User: The target is a tail assembly chaperone from unclassified Caudoviricetes, possibly just one domain of it.

Target sequence: MAKARKPIILDVDTGYETVQIRDHGEIIGEFKFNPADSNIATRYKDVAEHFAKMQINEDAGDAEQTEEITKICNEIKEQFDYLFSRKVSDGIFMACGPLSVTSDGELYFTYILEKIGDIINVVLDKRNAEKMKRVQKAVGEYADAPTLTPLA

Starting binder: MSEEEEEEDNRFNYKFLAIKYIKMKKKRLKKKVEKLEKNGGKGVNKEEIESLLRELETLLKMAKKSKVKDEELIEELEDLIKKVKKLIKKSS

Expert: All structures and outcomes here come from computed predictions, not from measurements.

User: The first candidate is N13Q. Binder Asn13, in helix 1, only grazes target Ala52. Is the binder predicted to bind better with this swap?

Expert: Yes, better, so N13Q enters the parent sequence. Gln13 brushes target Ala48, Glu49 and Ala52, and binder Lys65 now rests on target Glu106. The longer side chain may help by reaching further along the target helix, though its contacts are light.

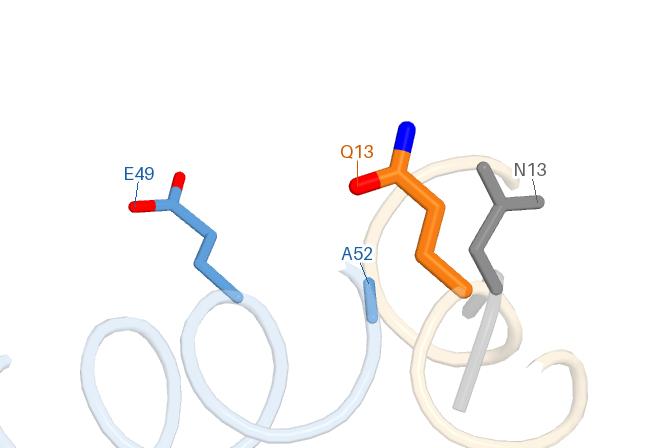
N13Q near target Glu49 and Ala52, with the old side chain gray, the new one orange and target residues blue. Only one of the repeated predictions is pictured each time, with dashes for its possible hydrogen bonds; the text goes by what most predictions agree on, which may be fewer bonds.

User: Binder Tyr21, in helix 1, packs against target Leu99 and Leu107. Is Y21I likely to reinforce the interaction?

Expert: No, it is likely left as is, and the parent sequence stays. Ile21 trades those leucines for target Ile72, a new hydrophobic contact that may offset the loss.

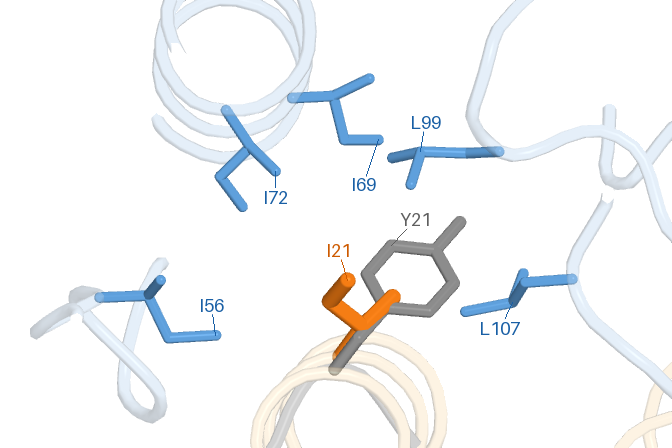
Y21I with target Ile72, Leu99 and Leu107.

User: In helix 2, binder Met62 lies against target Val101, Gly105 and Leu107. Gain, loss or no change from M62N?

Expert: A predicted loss, so Met62 stays. Asn62 keeps target Val101 and Gly105 but misses Leu107. A short, polar side chain probably covers this greasy patch poorly.

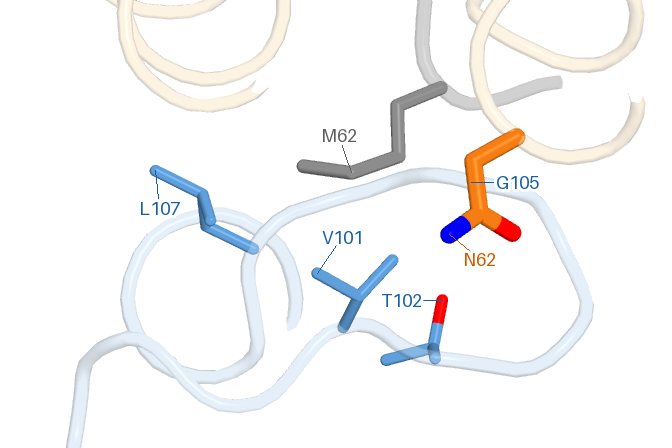
M62N with target Val101, Gly105 and Leu107.

User: Binder Met24, in helix 1, nestles among target Ile56, Glu58, Gln65 and Glu68. Does M24R make for a weaker predicted binder?

Expert: Yes, far weaker, and it is dropped. No reliable bound arrangement emerges, so there are no new contacts to read. Despite the nearby glutamates, the site may need methionine's nonpolar packing and lack room for a bulky, charged group.

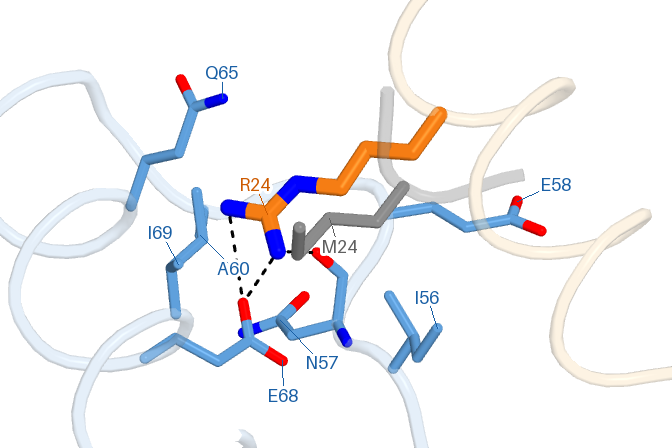
M24R with target Ile56, Glu58, Gln65 and Glu68.

User: Next door, binder Lys23 hardly reaches target Glu58. Is binding expected to improve with K23R?

Expert: No, it is about the same, and Lys23 remains. Arg23 also just skims target Glu58, so exchanging one positive charge for another at the rim probably matters little.

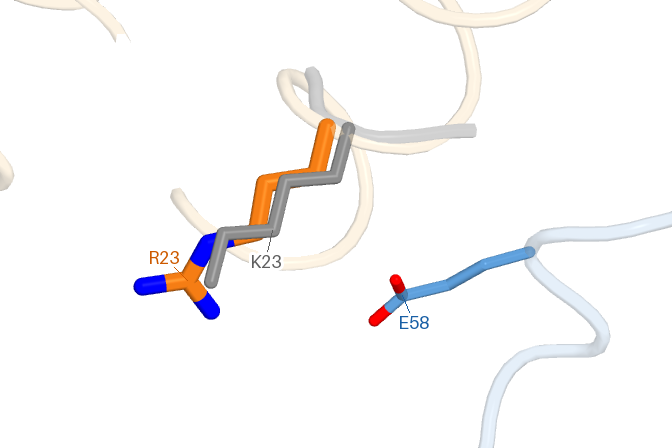
K23R beside target Glu58.

User: Binder Tyr14, in helix 1, packs against target Ala48, Phe51, Thr110 and Leu113, and hydrogen-bonds to the backbone of Thr110 and Glu114. Is Y14V likely to strengthen the interaction?

Expert: No, it is likely unchanged, so Tyr14 stays. Val14 loses the hydrogen bonds but keeps the same packing partners, suggesting that hydrophobic contact is what counts here.

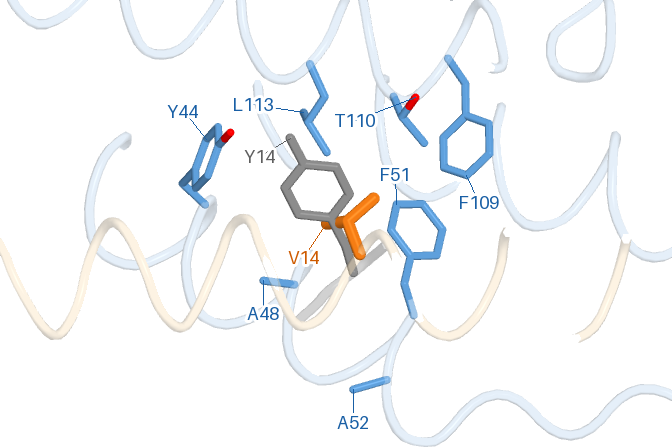
Y14V with target Ala48, Phe51, Thr110 and Leu113.

User: What about Y14N, replacing that same tyrosine against target Phe51 and Leu113: gain, loss or no change?

Expert: A loss in the prediction, and it is set aside. The binder shifts, leaving Asn14 only glancing off target Phe51, Ala52 and Met54. Binder Lys15 loses its salt bridges to target Glu106 and Glu114. Since the similarly small valine is tolerated, polarity is the likelier problem than size.

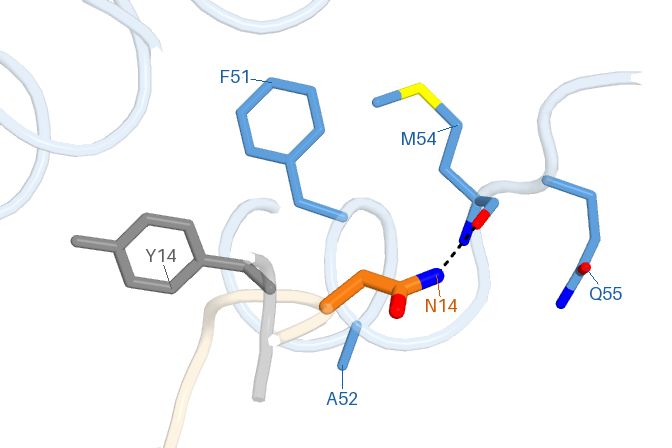
Y14N with target Phe51, Ala52 and Met54, the old binder laid onto the new pose.

User: Binder Lys27, in helix 1, forms a salt bridge with target Asp59. Does K27V weaken predicted binding?

Expert: No, it is essentially unchanged, and the parent sequence stands. Val27 merely brushes the target loop at Glu58, Asp59 and Ala60. The bridge may be worth little because water competes for exposed charges.

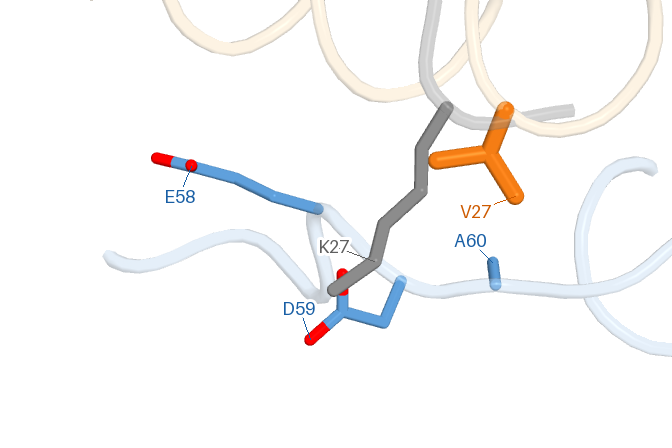
K27V with target Glu58, Asp59 and Ala60.

User: Binder Lys25, also in helix 1, just skims target Gln65. Does the binder bind better with K25R in the model?

Expert: No, about the same, so Lys25 stays. Arg25 makes equally faint contact with target Gln65 and apparently finds no use for its extra hydrogen-bond donors.

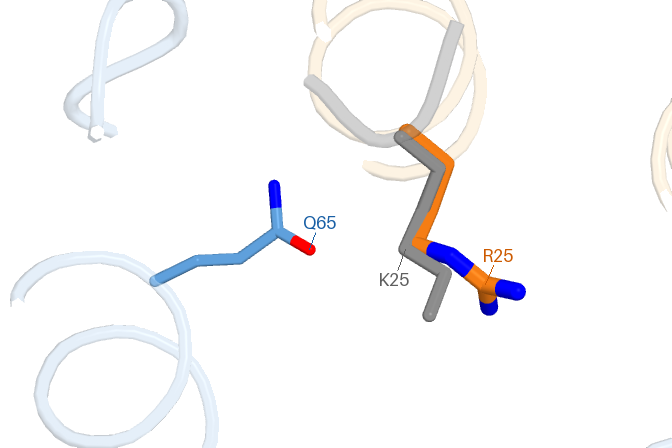
K25R beside target Gln65.

User: Back to binder Met62, against target Val101, Gly105 and Leu107. Is the interaction likely to be reinforced by M62F?

Expert: No, likely left as is, and methionine is retained. Phe62 covers the same residues, including the Leu107 that asparagine misses. Either large hydrophobic side chain seems to serve.

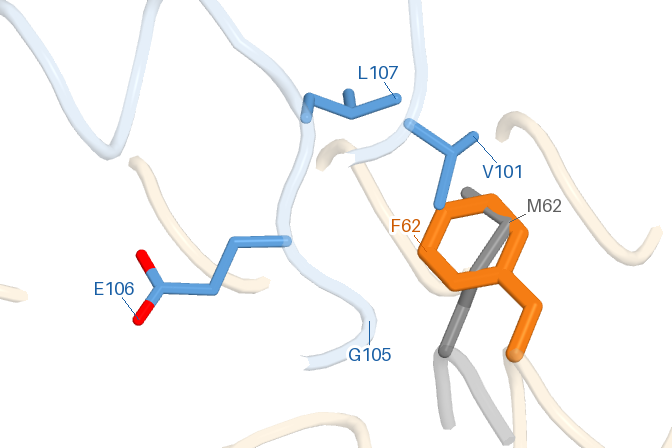
M62F with target Val101, Gly105 and Leu107.

User: Binder Lys20, in helix 1, lies along target Ile56 and hydrogen-bonds to the backbone of Met54. Gain, loss or no change from K20V?

Expert: A large predicted loss, so Lys20 stays. The model finds no dependable placement for this candidate. Valine is short, cannot donate a side-chain hydrogen bond and suits helices less well, any of which could contribute.

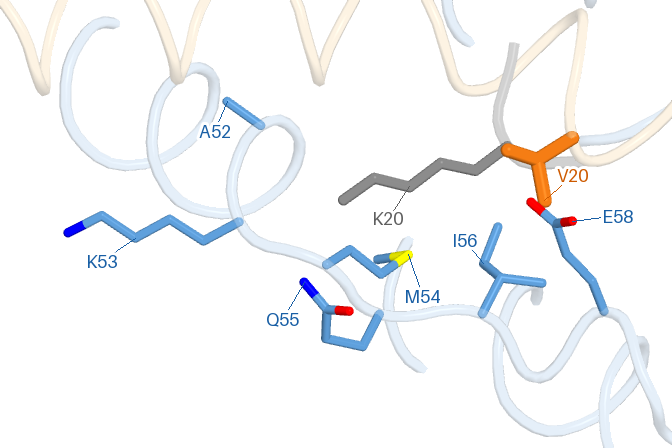
K20V with target Met54, Ile56 and Glu58.

User: Binder Phe16, in helix 1, has only a glancing contact with target Ala52. Is the binder expected to be weaker with F16K?

Expert: No, it is predicted to be stronger, and F16K joins N13Q in the parent sequence. Lys16 also only grazes target Ala52, so the contacts don't explain the gain. Lysine may simply suit an exposed spot better than an aromatic ring does.

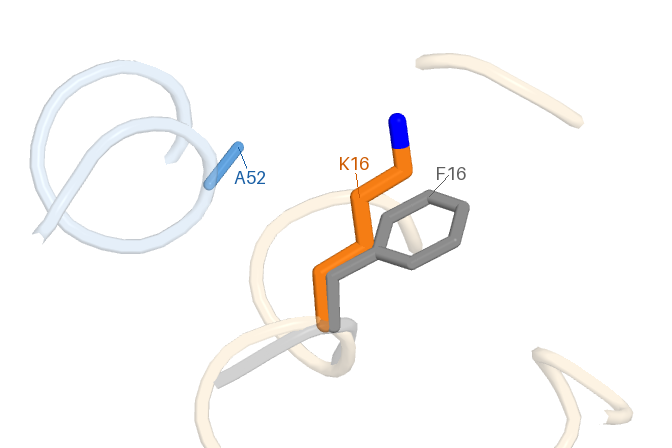
F16K beside target Ala52.

User: Binder Glu47, in helix 2, makes no lasting contact with the target. Is predicted binding better with E47A?

Expert: No, about the same, and the swap is not kept. Ala47 has no steady partner either, so this position probably lies outside the interface.

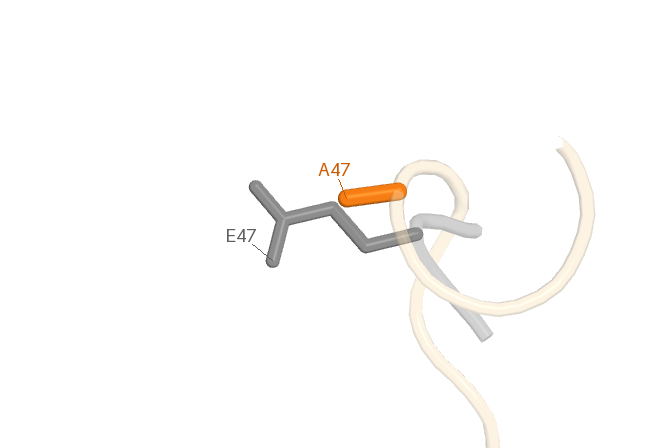
E47A, with no target residue close enough to draw.

User: Returning to binder Tyr21, against target Leu99 and Leu107, is Y21L likely to reinforce the interaction?

Expert: No, it likely undermines it, so Tyr21 stays. Leu21 keeps both partners and adds target Ile56, while binder Leu17 loses target Phe51 and binder Arg11 loses its salt bridge to target Asp118. With isoleucine tolerated, the missing ring alone can't be the cause, and the local contacts leave the loss unexplained.

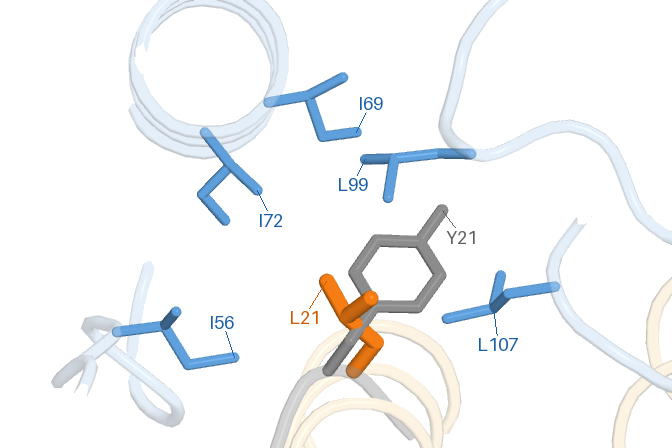
Y21L with target Ile56, Leu99 and Leu107.

User: Binder Glu75, in helix 3, has no consistent partner on the target. Gain, loss or no change from E75A?

Expert: No predicted change, and Glu75 remains. Ala75 likewise stays clear of the target, and no contacts change elsewhere.

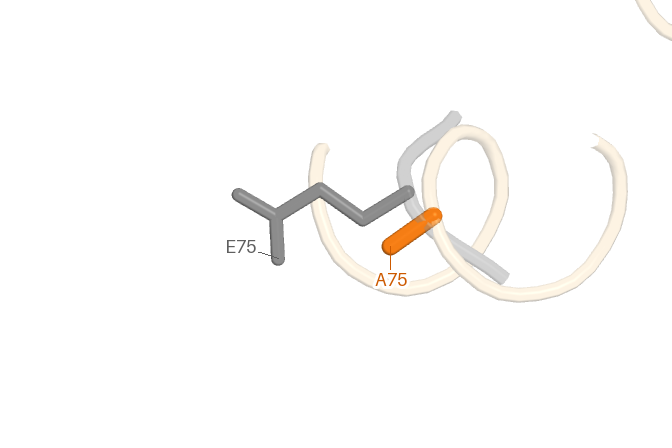
E75A, with no target residue near enough to show.

User: Binder Lys15, in helix 1, forms salt bridges with target Glu106 and Glu114. Does K15Y make this a weaker binder in the model?

Expert: No, a far stronger one, and K15Y is carried into the parent sequence. Tyr15 hydrogen-bonds to target Glu106 and packs against Thr110. Binder Arg11 gains a hydrogen bond to the backbone of target Glu114 and rests on Gly117, while binder Gln13 settles against target Glu49. The ring probably buries more surface than lysine while its hydroxyl preserves a polar link.

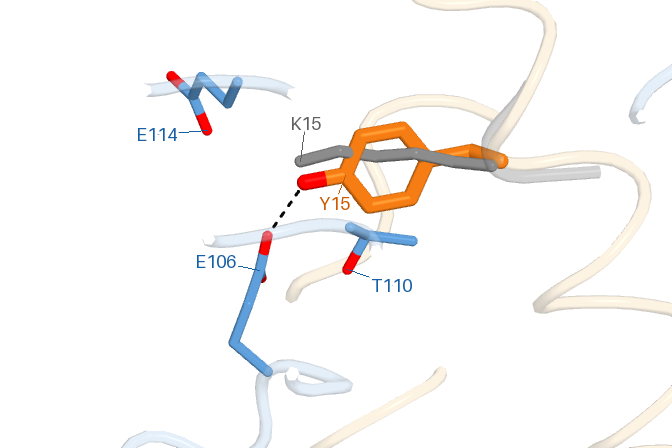
K15Y with target Glu106, Thr110 and Glu114.

User: Binder Phe12, in helix 1, rests against target Glu114. Does F12I improve predicted binding?

Expert: No, it comes out worse, so Phe12 stays. Ile12 has no steady contact with the target, and binder Gln13 loses its packing against target Glu49 and Ala52. The ring's reach may help seat this stretch of helix.

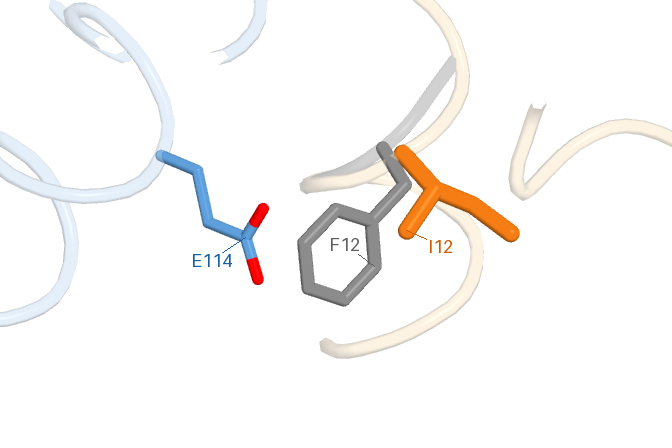
F12I beside target Glu114.

User: Which design is best overall, and what does this target want?

Expert: The best carries N13Q/K15Y/F16K. It is predicted to bind far better than the starting binder, with a confidently modelled interface.

Final sequence: MSEEEEEEDNRFQYYKLAIKYIKMKKKRLKKKVEKLEKNGGKGVNKEEIESLLRELETLLKMAKKSKVKDEELIEELEDLIKKVKKLIKKSS

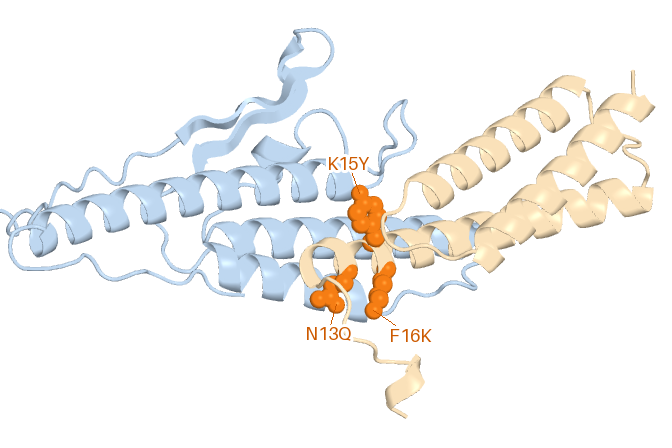
The final complex, with the target pale blue, the binder pale orange and side chains that differ from the start as orange spheres.

The predictions favor a binder whose first helix lays hydrophobic side chains along the target. Binder position 14 needs a nonpolar surface, tyrosine or valine, against target Phe51 and Leu113. Binder Leu17, never swapped, packs against target Phe51, Met54, Ile76 and Phe109. Position 21 takes tyrosine or isoleucine, and position 24 favors methionine. From helix 2, position 62 wants methionine or phenylalanine over target Val101 and Leu107.

Around that core, the predictions favor binder Lys20 reaching the target backbone at Met54, Tyr15 against target Thr110 and Glu106, and Phe12 against target Glu114, with Gln13 and Lys16 near target Ala52. The swaps at binder positions 23, 25, 27, 47 and 75 make little difference.

Above all, they argue against arginine at binder position 24 and valine at 20, and also against asparagine at 14 or 62, leucine at 21 and isoleucine at 12. Nearby acidic residues on this target are not, by themselves, a reason to choose a positive charge.